The target is an AraC family transcriptional regulator from Clostridium perfringens.

Target sequence: MVREIINYLKENYKEEISIDHICNHVAFSKYYTCRTFKKVTGQTILDYINHIRCINARNLILYNGYTISESAYKSGFNNLSYFSKTYKKYMGLLPSEEKNT

Starting nanobody (VHH) sequence: QVQLVETGGGLVQAGGSLRLSCAASGNTSNIDAMGWYRQAPGKQRELVAAIFVSGRAFYADSVQGRFTISRDNAKNAVYLQMNSLTPEDTAVYFCNAEADNPRSPGYYDAYWGQGTQVTVSS

Here is the predicted structure of the unmutated complex.
């Protein structure tokens, strides 16, 4: 189950994600799916999505020549204020600080 | 402070076209991206299209190929050309600007217009 959810998220994180759609895909209740995912991974499904989105945004910023705002939108974020805070939460620094090495 | 004023909404028949305009005024020098969002009754506001200072554009999948965003940097204006409209495109359309916050580098301030109604009849 959990590995199926992770594979689904890796394939779909750039799009809007429905928890109900995920639960239907793995054929388990919403409660059991969310609880089991957090127990196994240590993160909520939303936290995992945001982390994947930040990793993709980092690669776009560092290796593909996109601006910070472009990288956020291409990674599935649609609010730049939320992106900057979320990025710092999961990556440990602001997107603007990535090129300070 | 940035003020955004939308124009161009209205009633149109399915298959028709509309062009939305948004003019930005005030302290516009820090604007990094401008775009269009829409909100249908009972739904959350969703991104439609964005245009960046680079001139590159991003489109939601639902409008790709039908809508075109463009920017006039001299006028600090963005435009959304909407073709092949369907009733599912009926919503209030909001102009958005995302500006760098000079007091907190790496953070953004979001600015919104009041919205313009687009209604697509069958």
């Amino acid at each position: 189950m959990v590995r199926e959810i992770i594979n689904y998220l890796k394939e779909n994180y750039k799009e809007e994600i429905s928890i109900d759609h995920i639960c239907n895909h793995v054929a388990f209740s919403k409660y059991y799916t969310c609880r089991t995912f957090k127990k196994v991974t240590g993160q909520t499904i939303l936290d995992y999505i945001n982390h994947i989105r930040c990793i993709n945004a980092r690669n776009l910023i560092l290796y593909n020549g996109y601006t910070i705002s472009e990288s956020a939108y291409k990674s599935g974020f649609n609010n730049l204020s939320y992106f900057s805070k979320t990025y710092k939460k999961y990556m440990g620094l602001l997107p603007s600080e990535e090129k300070n090495t | 402070q940035v003020q955004l004023v939308e124009t161009g909404g209205g009633l149109v028949q399915a298959g028709g076209s509309l062009r939305l305009s948004c003019a930005a005024s005030g302290n516009t020098s820090n604007i990094d991206a401008m775009g269009w969002y829409r909100q249908a009754p009972g739904k959350q506001r969703e991104l439609v299209a964005a245009i960046f200072v680079s001139g590159r554009a991003f489109y939601a999948d639902s409008v790709q190929g039908r809508f075109t965003i463009s920017r006039d940097n001299a006028k600090n204006a963005v435009y959304l050309q909407m073709n092949s409209l369907t009733p599912e495109d009926t919503a209030v359309y909001f102009c958005n600007a995302e500006a760098d916050n000079p007091r907190s580098p790496g953070y953004y301030d979001a600015y919104w217009g009041q919205g313009t109604q687009v209604t697509v009849s069958s």

Every structure here, and every gain, loss or tie, is computed rather than measured.

## Design 1: Y107W

We begin in the binder's CDR3, numbering sequentially along each chain. Y107W enlarges an aromatic ring whose partners are unknown, because the starting nanobody has no reliable placement on the target. The predicted outcome is a loss of binding. The variant cannot be placed either, so contacts offer no explanation, and the starting sequence remains the current lead.

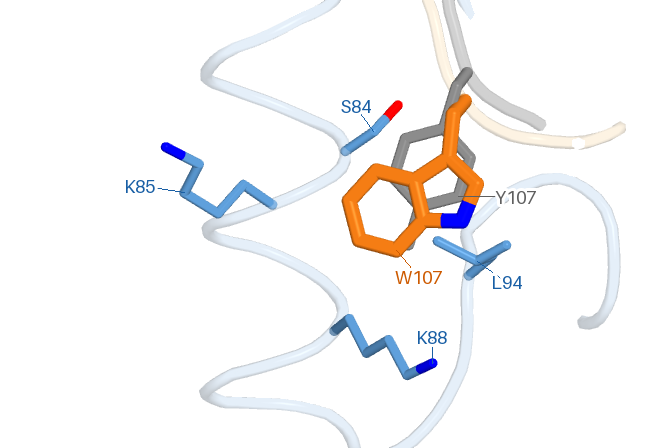
Y107W, with the old side chain in gray, the new one in orange, and target Ser84, Lys85, Lys88 and Leu94 in blue. These views use one predicted model apiece and draw its polar contacts as dashes; the text follows the consensus of the predictions, so the two can differ.

## Design 2: F52K/E98I

F52K/E98I puts a positive charge in CDR2 and removes a negative one from CDR3, again with no known partners. Predicted binding is worse than that of the current lead. The pose stays uncertain, and we cannot separate the two replacements.

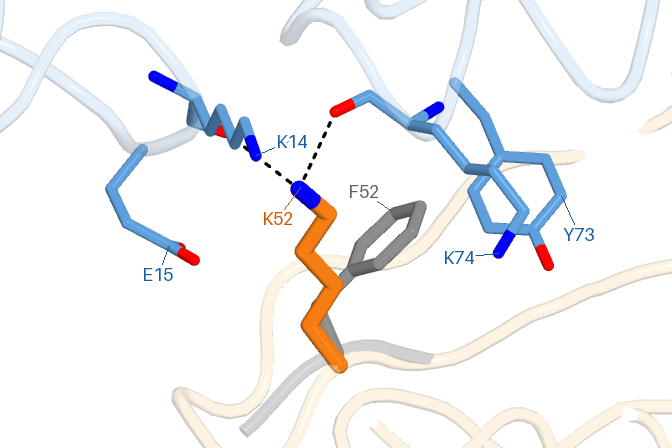
F52K, with the old binder laid onto the new pose, near target Lys14, Glu15, Tyr73 and Lys74.

## Design 3: E98Q

E98Q turns that CDR3 glutamate, its contacts still undefined, into a neutral amide of similar size. Against the target, the variant is predicted to perform better than the current lead. A credible pose emerges, with binder Gln98 resting against target Leu80 and hydrogen-bonding to its backbone. An amide can donate hydrogen bonds as well as accept them, and is probably easier to bury here than a charge. We carry E98Q forward.

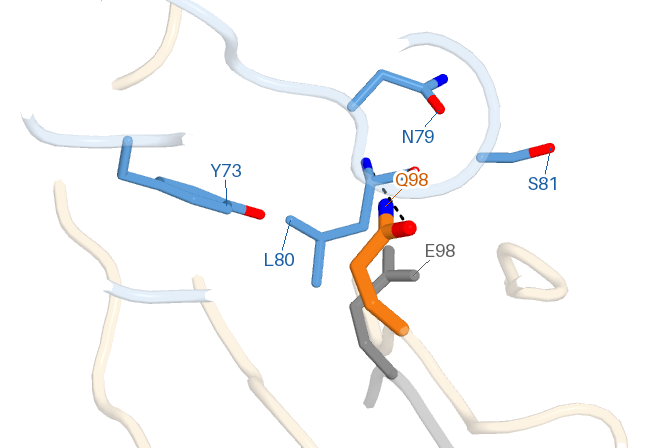
E98Q beside target Tyr73, Asn79, Leu80 and Ser81.

## Design 4: D32Y/F52Y/S54V/Y107A

These replacements span all three binder loops. In CDR1, Asp32 hydrogen-bonds to target Ser69. In CDR2, Phe52 lies against target Ser69, Glu70 and Tyr73, while Ser54 hydrogen-bonds to that glutamate. In CDR3, Tyr107 meets target Lys85 and Leu94.

The computed outcome is a large loss of binding. No dependable pose remains. Losing polar partners or a ring's surface could each contribute.

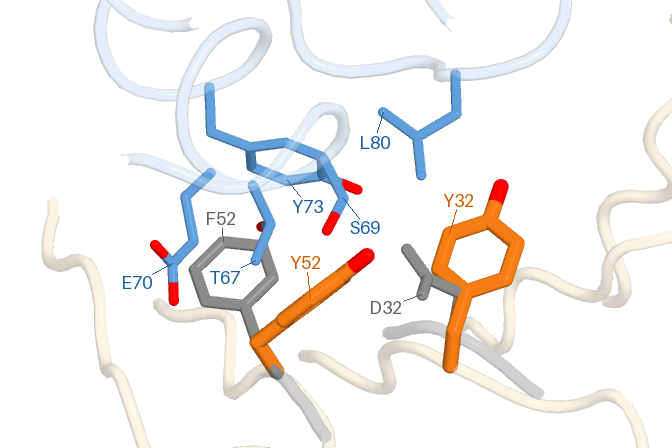
F52Y and D32Y laid onto the earlier pose, near target Ser69, Glu70, Tyr73 and Leu80.

## Design 5: Y108E

Y108E puts an acid in place of a CDR3 tyrosine that leans on target Leu80 and Ser81, its backbone hydrogen-bonding to the serine. Modelled binding is far worse than that of the current lead. The binder loses its clear placement, plausibly because a carboxylate is a poor substitute for a ring beside a hydrophobic leucine.

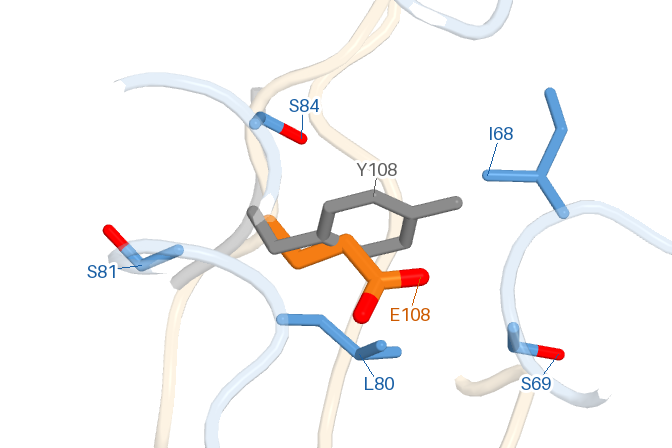
Y108E laid onto the earlier pose, near target Ile68, Leu80 and Ser81.

## Design 6: Y107H

Y107H shrinks the CDR3 ring that contacts target Lys85 and Leu94. The variant is expected to perform on par with the current lead. Histidine keeps only the contact with the leucine, suggesting that touching the lysine adds little. The tyrosine stays.

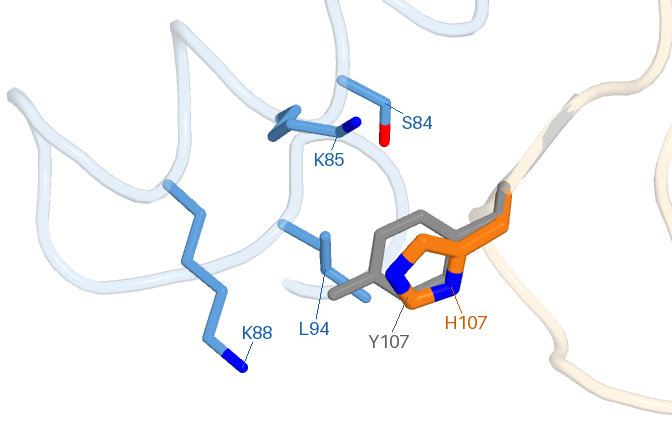
Y107H beside target Ser84, Lys85, Lys88 and Leu94.

## Design 7: A33V/S54N

Binder Ala33, in CDR1, only grazes target Leu80, and binder Ser54 hydrogen-bonds to target Glu70. Both now grow a little. The predicted outcome of A33V/S54N is a large gain in binding.

Binder Val33 settles against target Tyr73, and binder Asn54 keeps the bond to the glutamate. Elsewhere, binder Gln98 adds hydrogen bonds to target Tyr73 and the backbone of target Asn78, while binder Tyr107 reaches target Ser84. Valine may fill a gap and improve the overall seating, but neither replacement is tested alone. Both enter the current lead.

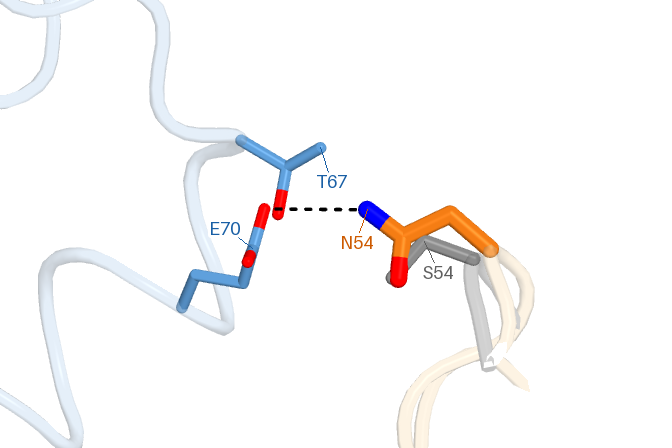
S54N beside target Thr67 and Glu70.

## Design 8: S104R

S104R installs a long, positive side chain where CDR3 has no lasting contact with the target. Predicted binding is on par with that of the current lead. Arginine finds no stable partner either, which likely explains the tie, and we keep serine.

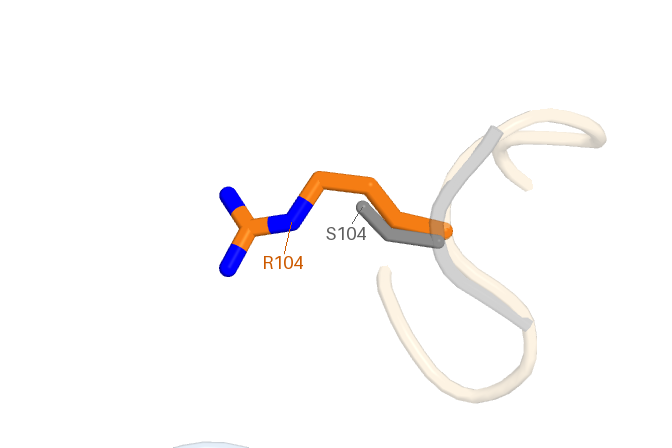
S104R, with no target residue close enough to be drawn.

## Design 9: N54W/F58L/P105W/Y108V

In CDR2, Asn54 bonds to target Glu70, and Phe58 covers target Tyr73 and Lys74. In CDR3, Pro105 brushes target Leu94, and Tyr108 meets target Leu80 and Ser81. With all four replaced, the variant is predicted to perform far worse than the current lead. Its pose is unresolved. Removing established rings while adding bulky ones elsewhere may spoil the fit.

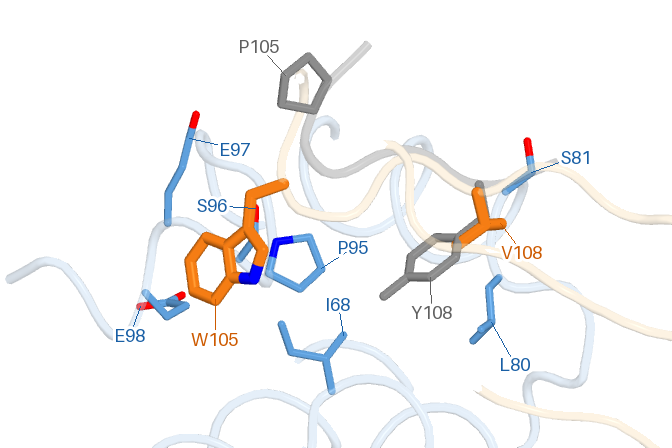
P105W and Y108V laid onto the earlier pose, near target Leu80, Ser81, Pro95 and Ser96.

## Design 10: R56K/Y108H

Arg56, in CDR2, lies against target Glu70 and forms a salt bridge with it, while binder Tyr108 contacts target Leu80 and Ser81. The computed outcome of R56K/Y108H is no real change in binding. Lysine preserves the salt bridge. Histidine rests on target Leu80, its backbone hydrogen-bonding to target Ser81. Keeping a positive charge and a ring seems sufficient, and the current lead stands.

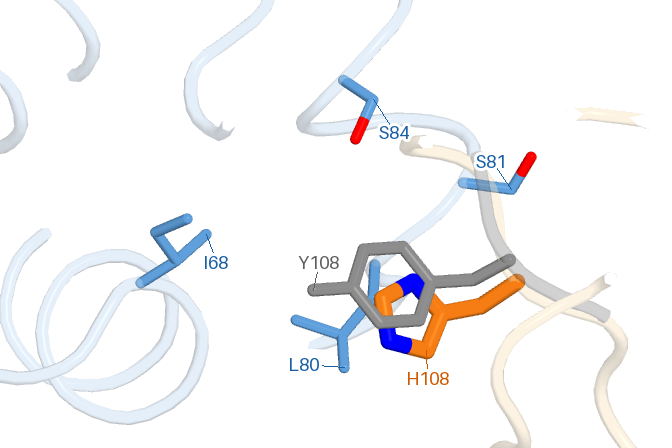
Y108H beside target Ile68, Leu80, Ser81 and Ser84.

## Design 11: N54Q/R56E

Both of these CDR2 positions engage target Glu70, the asparagine by a hydrogen bond and the arginine by a salt bridge. Binding after N54Q/R56E is predicted to be worse than that of the current lead. Glutamine retains the hydrogen bond, but binder Glu56 sets one negative charge beside another. Repulsion is the likely cost, though the longer amide could contribute.

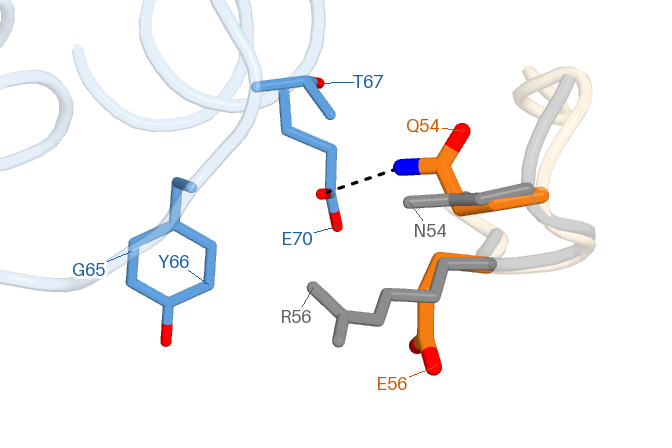
R56E and N54Q beside target Tyr66, Thr67 and Glu70.

## Design 12: A110Q

A110Q lengthens a CDR3 residue that has no consistent partner on the target. The modelled variant performs on par with the current lead. Glutamine just reaches target Asn78 and Asn79, apparently too lightly to matter, so the current lead is unchanged.

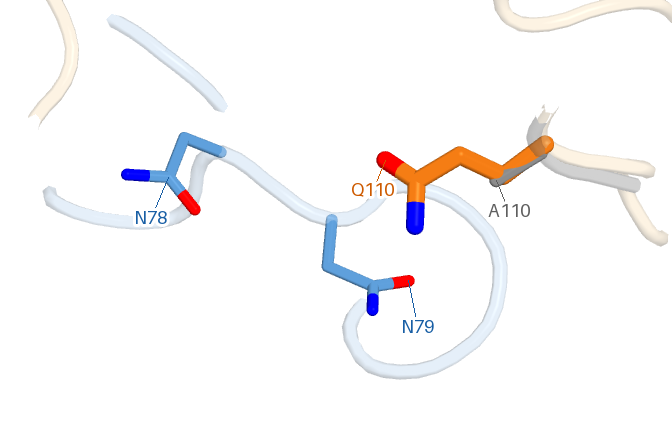
A110Q beside target Asn78 and Asn79.

## Design 13: F52W

F52W enlarges the CDR2 ring lying across target Ser69, Glu70 and Tyr73. The expected outcome is a loss of binding. Tryptophan keeps those contacts and even hydrogen-bonds to the serine, but binder Asn54 loses its bond to target Glu70. The bigger ring may gain its new interaction at a neighbor's expense.

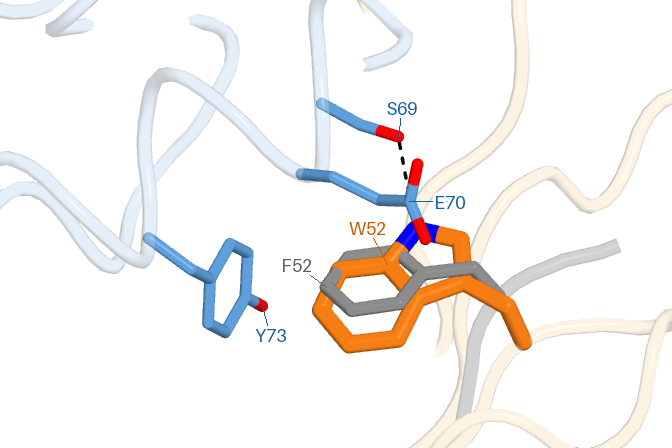
F52W beside target Ser69, Glu70 and Tyr73.

## Design 14: V33I/F52W/F58Y/Y107R

Binder Val33, Phe52 and Phe58 all touch target Tyr73, and each becomes larger. Binder Tyr107, against target Ser84, Lys85 and Leu94, becomes arginine. Computed binding is far worse than that of the current lead, with no trustworthy pose. F52W is already unfavorable alone. Crowding around the target's tyrosine, or a positive charge near its lysine, might add to the cost.

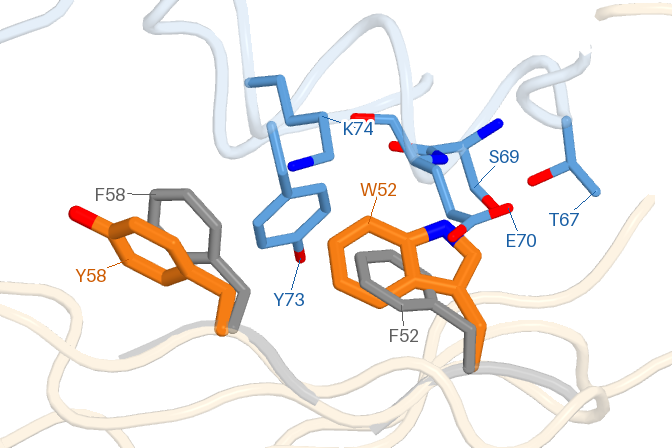
F52W and F58Y laid onto the earlier pose, near target Ser69, Glu70, Tyr73 and Lys74.

## Design 15: D32Y

D32Y, now by itself, replaces the CDR1 aspartate that hydrogen-bonds to target Ser69. The variant is predicted to perform far worse than the current lead. It cannot be positioned reliably, suggesting that this site needs a carboxylate or lacks room for a ring. This replacement could also account for much of the loss in design 4.

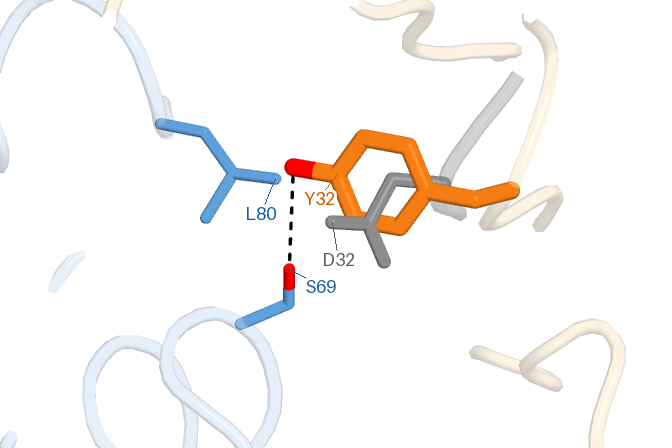
D32Y beside target Ser69 and Leu80.

## Design 16: Q98N

Binder Gln98 hydrogen-bonds to target Tyr73 and the backbones of target Asn78 and Leu80, and rests against that leucine. Q98N shortens it by one carbon. The modelled outcome is a loss of binding.

Asparagine keeps only the interactions with the leucine. Elsewhere, binder Asp32 meets target Leu80, framework Leu47 meets target Asn78, and binder Tyr108 gains a backbone bond to target Ser81, while binder Tyr107 leaves target Ser84. These shifts apparently cannot make up for the amide's shorter reach.

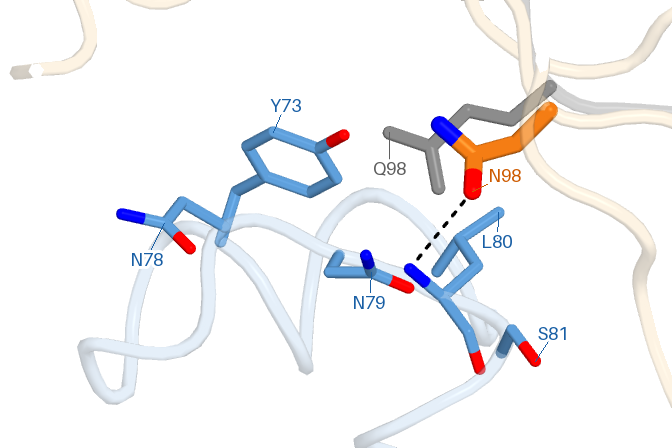
Q98N beside target Tyr73, Asn78 and Leu80.

## Design 17: D32E/V53S/A57T/A110Q

Of these binder residues, only Asp32 has a steady contact, its hydrogen bond to target Ser69. Val53 and Ala57 in CDR2 and Ala110 in CDR3 have none. Predicted binding after the replacements is better than that of the current lead.

Binder Glu32 keeps the bond and also nestles against the serine. Binder Tyr108 gains a backbone hydrogen bond to target Ser81, while framework Tyr37 loses its bond to target Tyr73. The longer acid may fit better, but we cannot single it out, and A110Q alone was neutral. All four are carried forward.

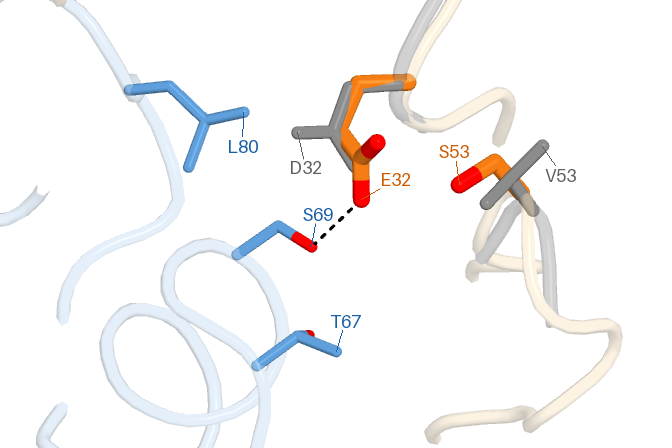
D32E and V53S near target Thr67, Ser69 and Leu80.

## Design 18: Y107Q/Y108L

Y107Q/Y108L removes adjacent CDR3 rings. The first contacts target Ser84, Lys85 and Leu94, and the second rests on target Leu80, with a backbone bond to target Ser81. The variant is expected to perform far worse than the current lead. Its placement becomes uncertain. Since histidine is tolerated at either position, flat rings may matter here.

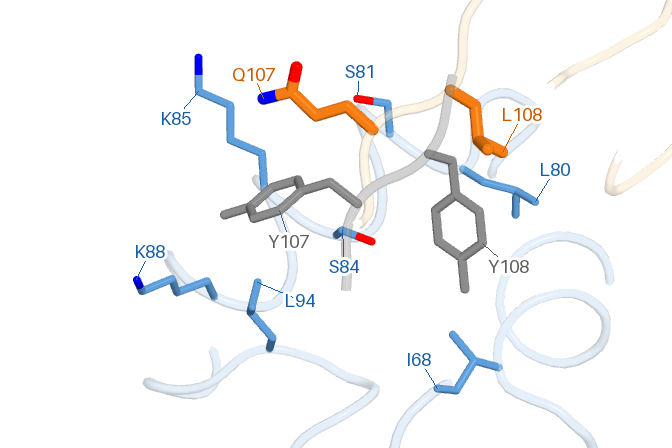
Y107Q and Y108L laid onto the earlier pose, near target Leu80, Ser81, Lys85 and Leu94.

## Design 19: N54S/Y108N

N54S/Y108N restores serine opposite target Glu70 and puts a small amide in place of the ring beside target Leu80 and Ser81. The predicted outcome is a loss of binding. Both positions keep the same partners and hydrogen bonds, so the contacts do not explain the drop. Neither replacement is kept.

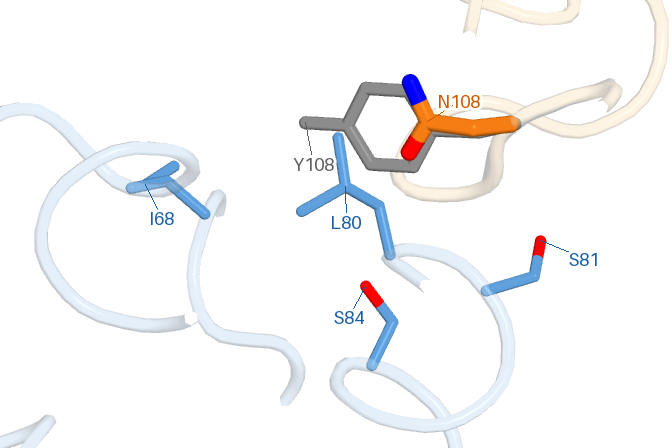
Y108N beside target Ile68, Leu80, Ser81 and Ser84.

## What the predictions favor

The best overall is design 17, carrying D32E/A33V/V53S/S54N/A57T/E98Q/A110Q. Its interface is modelled with confidence, and its predicted binding is far better than the starting nanobody's.

Its sequence: QVQLVETGGGLVQAGGSLRLSCAASGNTSNIEVMGWYRQAPGKQRELVAAIFSNGRTFYADSVQGRFTISRDNAKNAVYLQMNSLTPEDTAVYFCNAQADNPRSPGYYDQYWGQGTQVTVSS

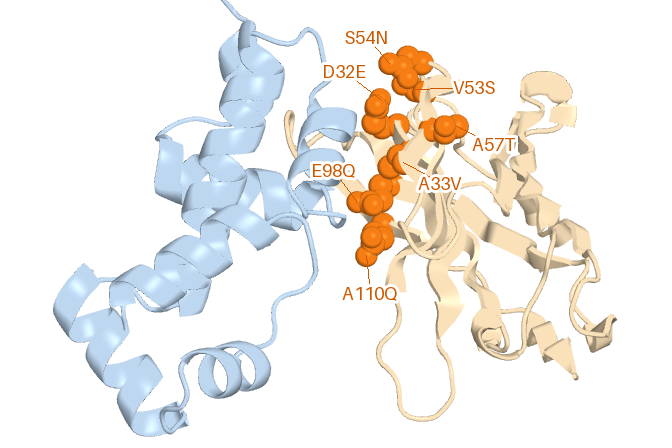
The whole final complex, with the target pale blue, the binder pale orange, and side chains that differ from the start as orange spheres.

The predictions favor a hydrophobic cradle for target Tyr73, built from binder Val33, Leu47, Ala50, Phe52 and Phe58. Binder position 98 does best with glutamine, a neutral amide long enough to link that tyrosine with the backbones of target Asn78 and Leu80. Framework Tyr37 also bonds to the backbone of that asparagine.

Facing target Ser69, they favor an acid at binder position 32. Facing target Glu70, they favor a hydrogen-bond donor such as asparagine at 54 and a positive charge at 56. In CDR3, they favor tyrosine or histidine at 107 and 108, against target Leu94 and Leu80 respectively, with the backbones of binder Gly106 and Tyr108 bonding to target Ser84 and Ser81.

They disfavor tyrosine at binder position 32, tryptophan at 52 or 107, acids at 56, 98 or 108, and removing the rings at 107 and 108 together, though some of that evidence comes from combined replacements. Longer side chains at the peripheral positions 104 and 110 make little predicted difference on their own.